Biochemist: This site mixes greasy side chains with acids and bases, so a binder has to cover nonpolar surface without stranding a charge. What are the molecules?

Structural biologist: The target is a putative quinol monooxygenase from Litorimonas, possibly a single domain of it, and the binder is a nanobody. Every structure here, and every gain, loss or tie, is computed rather than measured.

Biochemist: I number each chain sequentially, without an antibody scheme.

The target is: MFMIIGQMTMAKEAMGSYAEDVQSLINDVVKEDGCEYYSLTVQDEEAGLISVTEIWSDEDALNVHLKQPWVQAFNEKYMSHLKSHSLKIYDGDYVRDF

The starting nanobody is: QVQLQESGGGLVQAGGSLRLSCAASGISVGLSSLAWYRQTPGKQRERIAIIYLRGRTEYVDSVKGRFTISRDDAKNTMYLQMNSLIPEDTAVYYCNLEHMEGFFLFDFWGRGTQVTVSS

Predicted structure:
Amino acid sequence: MFMIIGQMTMAKEAMGSYAEDVQSLINDVVKEDGCEYYSLTVQDEEAGLISVTEIWSDEDALNVHLKQPWVQAFNEKYMSHLKSHSLKIYDGDYVRDF
Amino acid sequence: QVQLQESGGGLVQAGGSLRLSCAASGISVGLSSLAWYRQTPGKQRERIAIIYLRGRTEYVDSVKGRFTISRDDAKNTMYLQMNSLIPEDTAVYYCNLEHMEGFFLFDFWGRGTQVTVSS
Repeated sequence: MFMIIGQMTMAKEAMGSYAEDVQSLINDVVKEDGCEYYSLTVQDEEAGLISVTEIWSDEDALNVHLKQPWVQAFNEKYMSHLKSHSLKIYDGDYVRDF
Repeated sequence: QVQLQESGGGLVQAGGSLRLSCAASGISVGLSSLAWYRQTPGKQRERIAIIYLRGRTEYVDSVKGRFTISRDDAKNTMYLQMNSLIPEDTAVYYCNLEHMEGFFLFDFWGRGTQVTVSS
């Protein structure tokens, strides 16, 4: 499973529209084949800090997701407002439910 | 600047073998998802083999057991070993590299190499 884990910092003036657009994005992403988990969460609004956790069944599922025009449009909209990011990709296996 | 160059194509008799190579510059094959596509005139490109970042491979049914995708990170090169060739394998073969940089996926393509299998 491909897991994307980390944080990013967004410009404060973009946080309101980002939060609304993320909710709409998540509603569509969770329907994609191979989407196991998808979360973009405001961790600290004053700092513009966003926690990122994504789990994709495999690399192909993630690549198909990134090729979606509506995903590209979302990323292009917010790229200029992004101050920094620290995202890592992990490849791991499901073991069991807790 | 990313460049991909295929080699090893040519004319081969049915039942024969060929090994295609795809040399990359400006990007690491070891950090990318790598694939071979083929195309016959008037048809869309078909992905026939893929090797994922962690080395897992997938093949379309028409080439399973006959074709093997591999890579050599030290030479920054991907390969397609083609065995038991049949006339239906005649096509232009393209190497493809998909690389994630930040929030974007980049596709890179070679120029293609002709494989012709005579009956």

What do L53V and R54T do in the binder's CDR2?

Structural biologist: Leu53 makes a backbone hydrogen bond to target Glu59, and Arg54 forms a salt bridge with target Asp91. Predicted affinity falls, and the starting design stays. The mutant has no reliable placement on the target, so the contacts cannot explain the loss.

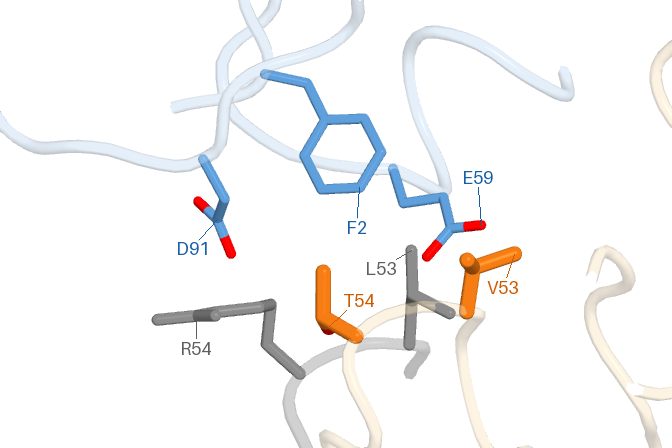
L53V and R54T near target Phe2, Glu59 and Asp91, with old side chains gray, new ones orange and target residues blue. Each close-up shows one of several predicted models, with close polar atoms joined by dashes; some don't hold up in repeat predictions, and the text doesn't count them.

Biochemist: What about G102F, in CDR3?

Structural biologist: Gly102 has no lasting contact with the target. The mutant is more likely to bind, by the model, and becomes the best design so far. Phe102 lies against target Met8, Met79, Leu82, His85 and Leu87. The ring probably buries a largely nonpolar patch that glycine cannot reach.

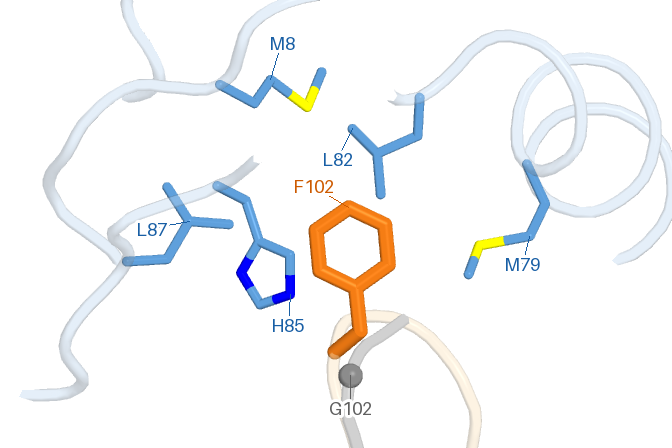
G102F with target Met8, Met79, Leu82, His85 and Leu87.

Biochemist: On top of that, Y52R and F103L?

Structural biologist: Tyr52, in CDR2, rests on target Glu59 and Asp60. Phe103 touches target Ile4, Leu66, Asn75 and Leu87, and its backbone hydrogen-bonds to Asn75. Predicted affinity rises, and both mutations carry forward. Arg52 and the binder's framework Arg47 now form salt bridges with Asp60, while Leu103 keeps the Asn75 contacts. Positive charge plausibly suits this acidic patch, though either mutation could be responsible.

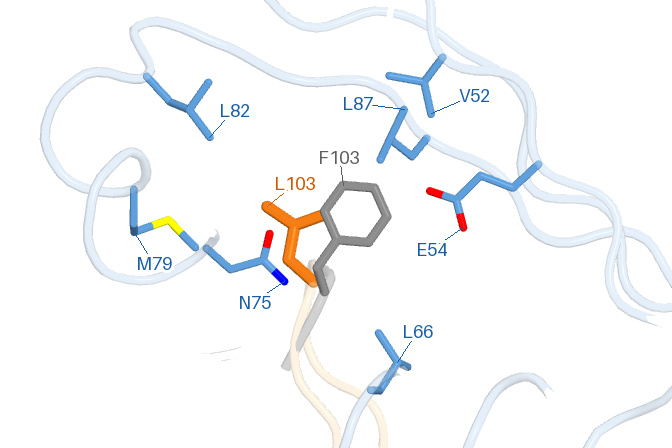
F103L with target Leu66, Asn75, Met79, Leu82 and Leu87.

Biochemist: And L105I with F106Y, farther along CDR3?

Structural biologist: Leu105 sits against Asn63, Leu66 and Lys67 on a target helix, while Phe106 has no consistent contact. Predicted affinity is essentially unchanged, so neither is kept. Ile105 covers the same residues and Tyr106 stays clear of the target, suggesting that a similar aliphatic side chain can serve at 105.

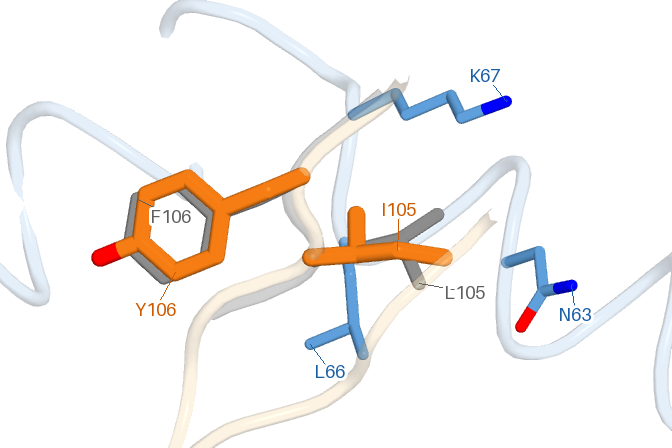
L105I and F106Y with target Asn63, Leu66 and Lys67.

Biochemist: Suppose R52Y restores the tyrosine, alongside M100I.

Structural biologist: Arg52 pairs with target Asp60, and Met100, in CDR3, touches target Leu62 and Leu66. This mutant is less likely to bind, by the model, and is set aside. Ile100 reaches the same leucines, whereas Tyr52 returns to uncharged packing on Glu59 and Asp60. The missing salt bridge is the likelier cause, although isoleucine's shape could contribute.

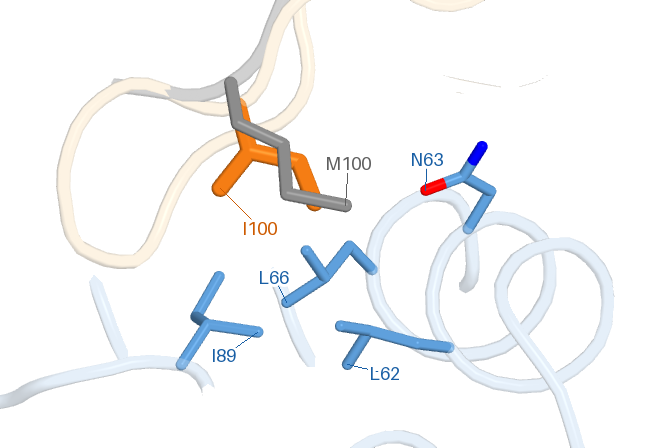
M100I with target Leu62, Asn63, Leu66 and Ile89.

Biochemist: How does M100L fare with F102G?

Structural biologist: Met100 contacts target Leu62 and Leu66, and Phe102 covers the patch around Met8 and Leu87. Predicted affinity falls sharply, so both old residues stay. Leu100 shifts to target Ile89, and Gly102 only grazes His85. Uncovering the patch probably costs much of this, given what adding the ring alone does.

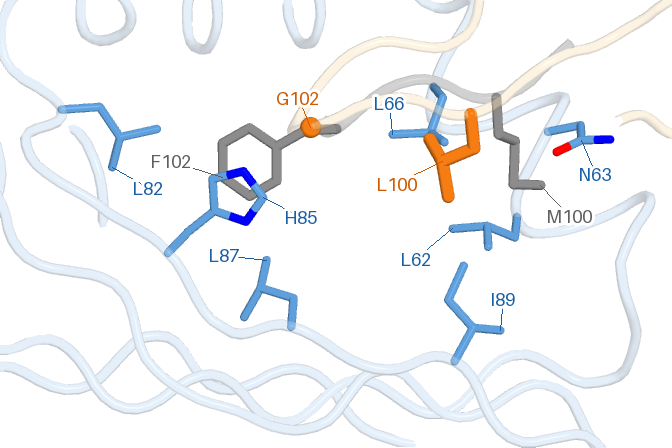
F102G and M100L with target Leu62, Leu66, Leu82, His85, Leu87 and Ile89.

Biochemist: What happens with L53P and F104Y?

Structural biologist: Leu53 by now only brushes target Glu59. Phe104, in CDR3, lies on the target helix bearing Asn75, Glu76 and Met79. The pair lowers predicted affinity and is dropped. Pro53 makes no stable contact, and Tyr104 retains only Met79. The added hydroxyl may displace the ring, or proline may strain CDR2.

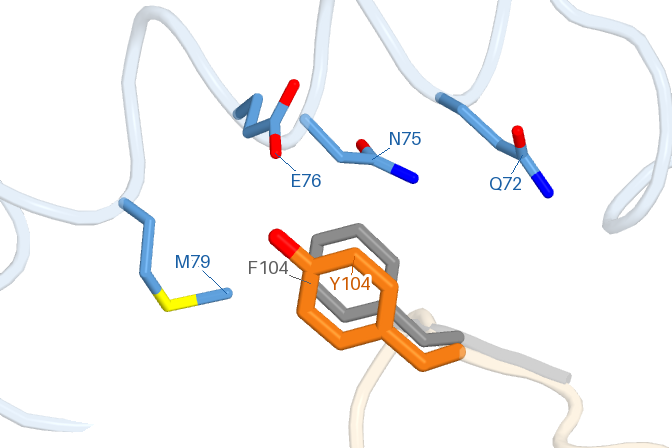
F104Y with target Gln72, Asn75, Glu76 and Met79.

Biochemist: And F102L together with F104G?

Structural biologist: Phe102 covers the target's nonpolar patch, and Phe104 the helix around Asn75. By the model, this mutant is far less likely to bind, and it goes no further. Leu102 keeps Leu82, His85 and Leu87 but misses Met8 and Met79, while Gly104 scarcely reaches Leu66 and Asn75. Both give up buried surface, so they may share the blame.

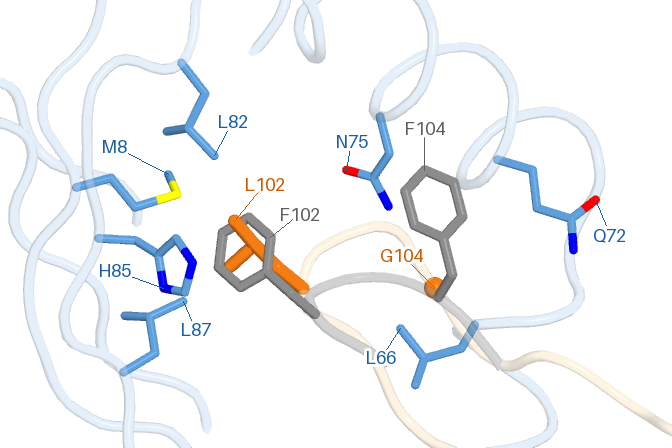
F102L and F104G with target Met8, Leu66, Asn75, Leu82, His85 and Leu87.

Biochemist: L105D and D107Y move a negative charge along CDR3. With what result?

Structural biologist: Leu105 touches target Asn63, Leu66 and Lys67, and Asp107 forms a salt bridge with that lysine. Predicted affinity falls steeply, and neither is retained. Asp105 takes over the salt bridge, with Tyr107 resting against Lys67. The new ion pair probably cannot repay the cost of stripping water from a carboxylate beside Leu66.

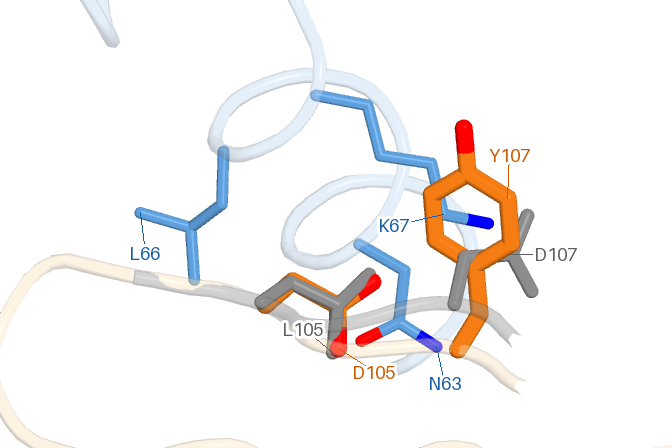
L105D and D107Y with target Asn63, Leu66 and Lys67.

Biochemist: What about S33N, in CDR1, with F104M?

Structural biologist: Ser33 hydrogen-bonds to target Glu59, and Phe104 contacts target Asn75, Glu76 and Met79. Predicted affinity rises, making this the best design so far. Asn33 keeps the hydrogen bond, Met104 trades Met79 for Gln72, and binder Arg52 gains a salt bridge with Glu59. Flexible methionine may follow the helix better, but the two effects cannot be separated.

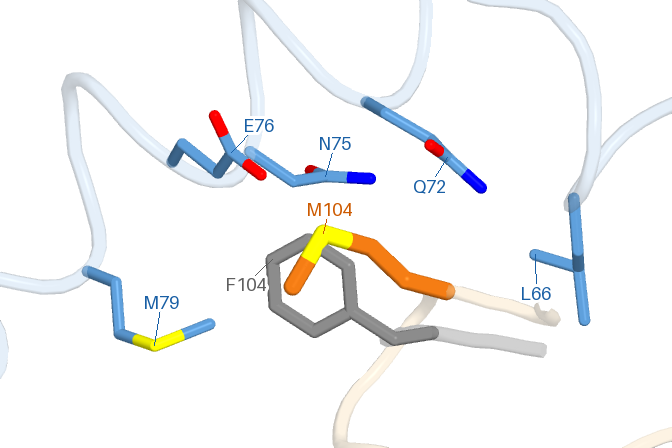
F104M with target Gln72, Asn75, Glu76 and Met79.

Biochemist: F102H swaps one ring for another. How does that go?

Structural biologist: In this design Phe102 touches target Met8, Leu82, His85 and Leu87. The mutant is much less likely to bind, by the model, so phenylalanine stays. His102 contacts only Met79, and binder Leu103 loses its backbone hydrogen bond to Asn75. A smaller, polar ring apparently suits the patch poorly and unsettles the loop.

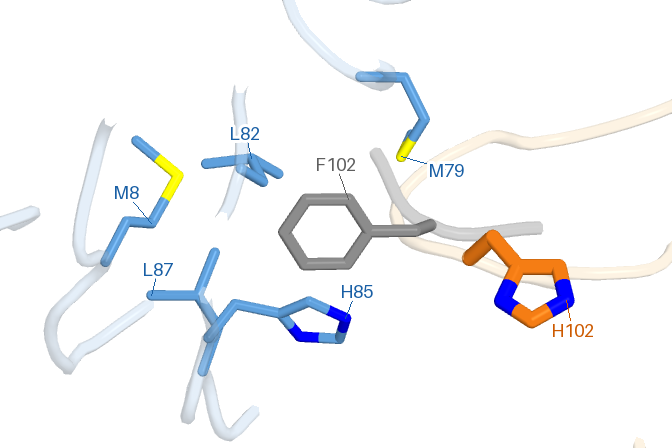
F102H with target Met8, Met79, Leu82, His85 and Leu87.

Biochemist: And D107V by itself?

Structural biologist: Asp107 lies against target Lys67 and pairs with its charge. Predicted affinity falls, and aspartate is kept. Val107 hardly meets the lysine. Since nothing else is mutated, this points to a useful role for the salt bridge.

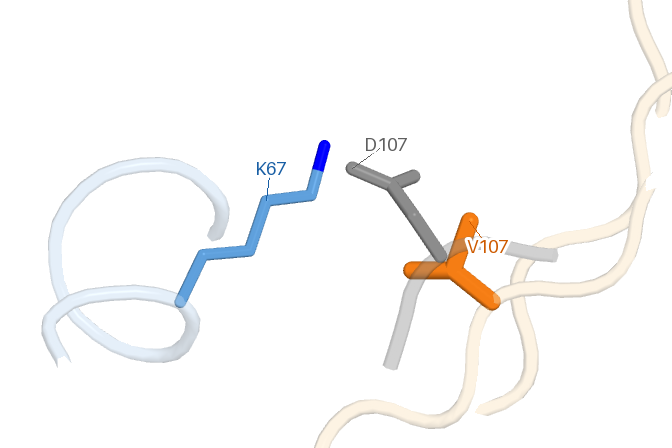
D107V with target Lys67.

Biochemist: What do N33H and M104T give?

Structural biologist: Asn33 hydrogen-bonds to target Glu59, and Met104 stretches over target Gln72, Asn75 and Glu76. There is a large fall in predicted affinity, so both are discarded. His33 preserves the hydrogen bond, but Thr104 merely skims Met79. Threonine looks too short to cover the helix, though histidine may also play a part.

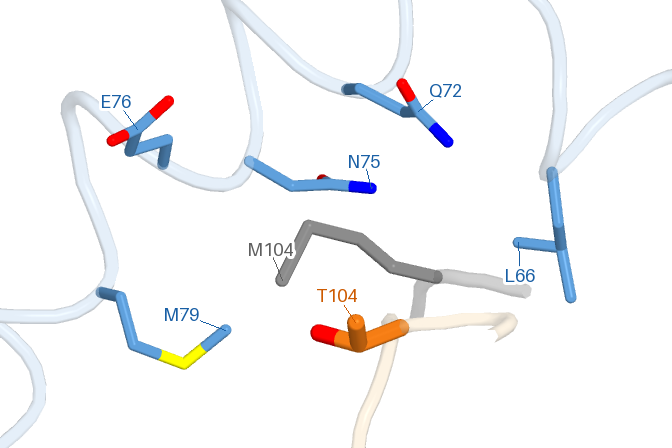
M104T with target Gln72, Asn75, Glu76 and Met79.

Biochemist: Could the ring move over a position, with F102A and L103F?

Structural biologist: Phe102 occupies the target's nonpolar patch. Leu103 touches target Asn75 and Leu87, with its backbone bonded to Asn75. The model makes this mutant far less likely to bind, and it is not adopted. Ala102 just brushes His85, while Phe103 reaches Leu82 and Leu87 but lacks the hydrogen bond. A ring at 103 seems unable to replace one at 102.

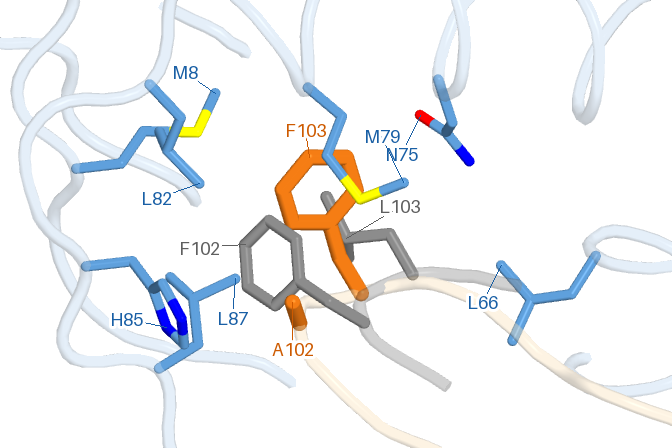
F102A and L103F with target Met8, Asn75, Leu82, His85 and Leu87.

Biochemist: How about L103I and F106T?

Structural biologist: Leu103 has those Asn75 and Leu87 contacts, and Phe106 now leans on target Gln72. Predicted affinity falls, so neither carries forward. Ile103 touches Asn75 and Met79 without the hydrogen bond, Thr106 loses touch, and binder Leu105 loses its backbone bond to target Leu66. Branching close to the backbone, in either new residue, may distort the loop.

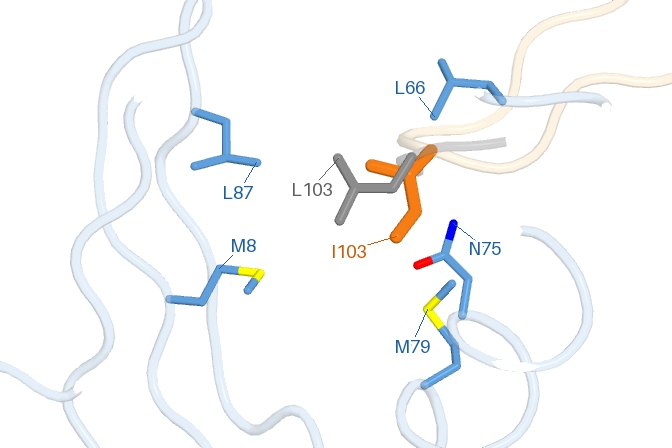
L103I with target Asn75, Met79 and Leu87.

Biochemist: What does L105Y do?

Structural biologist: Leu105 nestles against target Asn63, Leu66 and Lys67, and its backbone hydrogen-bonds to Leu66 and Gln72. Predicted affinity falls a long way, and leucine remains. Tyr105 has the same side-chain neighbors, but those hydrogen bonds disappear, as does binder Glu98's salt bridge with Lys67. The bulkier ring probably pushes the loop off its seat.

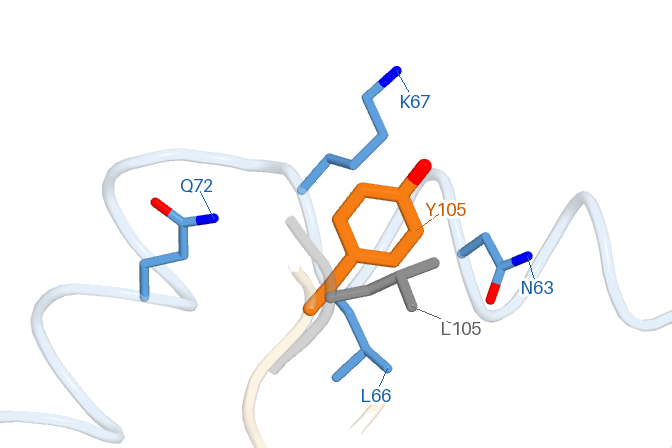
L105Y with target Asn63, Leu66, Lys67 and Gln72.

Biochemist: And R52K combined with D107L?

Structural biologist: Arg52 forms salt bridges with target Glu59 and Asp60, and Asp107 with target Lys67. This mutant is much less likely to bind, by the model, and is left behind. No dependable arrangement emerges, so there are no new contacts to interpret. Losing the charge at 107 probably contributes, as with valine, and whether lysine could replace Arg52 remains open.

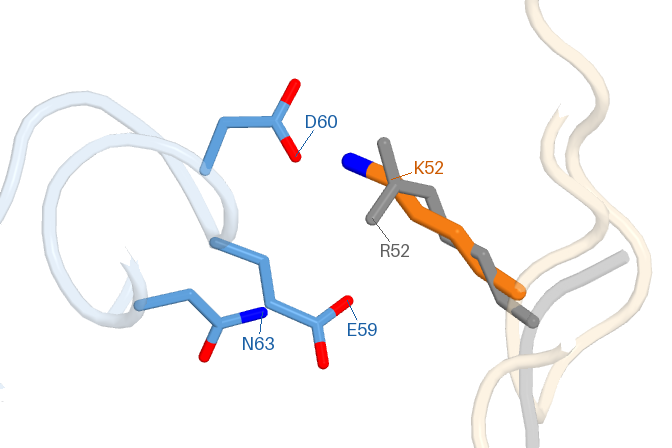
R52K with target Glu59, Asp60 and Asn63.

Biochemist: L103R puts a charge in the loop. What follows?

Structural biologist: Leu103 contacts target Asn75 and Leu87 and makes the backbone bond to Asn75. Predicted affinity holds about level, so leucine stays. Arg103 preserves that bond, lies along target Leu40 and Leu87, hydrogen-bonds to Tyr38 and Asn75, and pairs with Glu54. These polar partners may only just offset the cost of burying a charge.

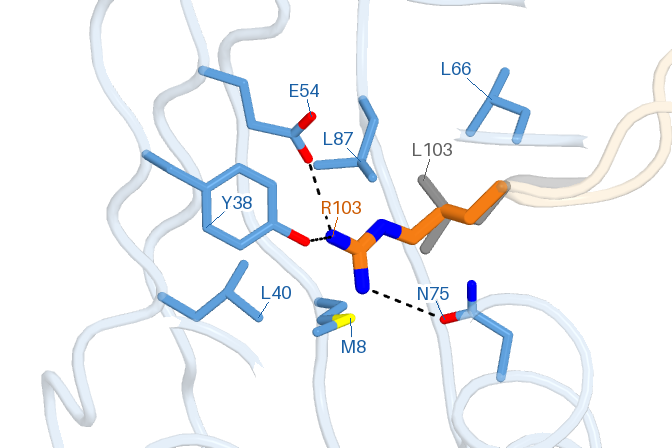
L103R with target Tyr38, Leu40, Glu54, Asn75 and Leu87.

Biochemist: What about N33G?

Structural biologist: Asn33 donates a hydrogen bond to target Glu59. The mutant is about as likely to bind, by the model, and asparagine stays. Gly33 makes no persistent contact, so the bond seems dispensable, although binder Arg54 regains its salt bridge with target Asp91 and may compensate.

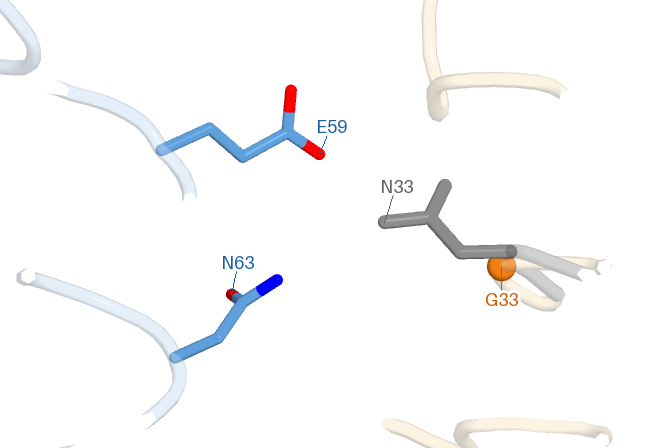
N33G with target Glu59 and Asn63.

Biochemist: Which design is best overall?

Structural biologist: The one carrying S33N, Y52R, G102F, F103L and F104M. Its predicted affinity is far above the starting design's, and its interface is modelled with confidence.

Its sequence is: QVQLQESGGGLVQAGGSLRLSCAASGISVGLSNLAWYRQTPGKQRERIAIIRLRGRTEYVDSVKGRFTISRDDAKNTMYLQMNSLIPEDTAVYYCNLEHMEFLMLFDFWGRGTQVTVSS

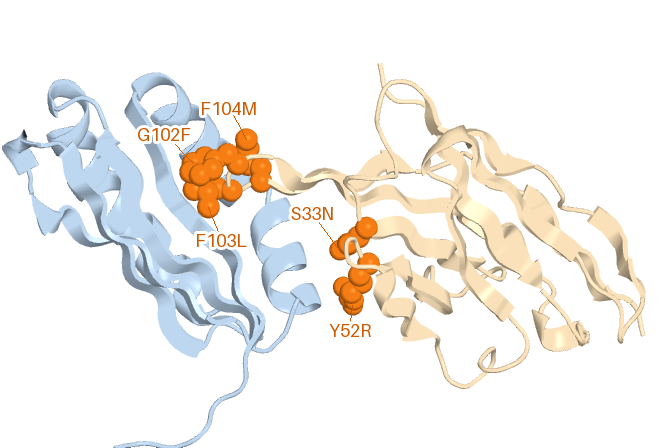
The final complex, with the target pale blue, the binder pale orange and side chains that differ from the start as orange spheres.

Biochemist: So what does this target want from a binder?

Structural biologist: The predictions favor a nonpolar CDR3 core flanked by matched charges. The clearest preference is phenylalanine at 102, over target Met8, Leu82, His85 and Leu87. Position 103 accepts leucine or arginine, both keeping the backbone bond to target Asn75. Position 104 favors a long nonpolar side chain such as methionine along that helix, and 105 favors leucine, or perhaps isoleucine, beside target Leu66, which binder Met100 also touches.

Around the core, binder Arg47 and Arg52 meet the target's acidic Glu59 and Asp60 patch, while binder Glu98 and Asp107 pair with target Lys67. Position 33 looks more forgiving.

The predictions argue against a small or polar residue at 102, a bulky ring at 105, and losing the acid at 107. With less certainty, because those mutations come in pairs, they also disfavor short side chains at 104, an acid at 105, and changes that cost the backbone hydrogen bonds of CDR3.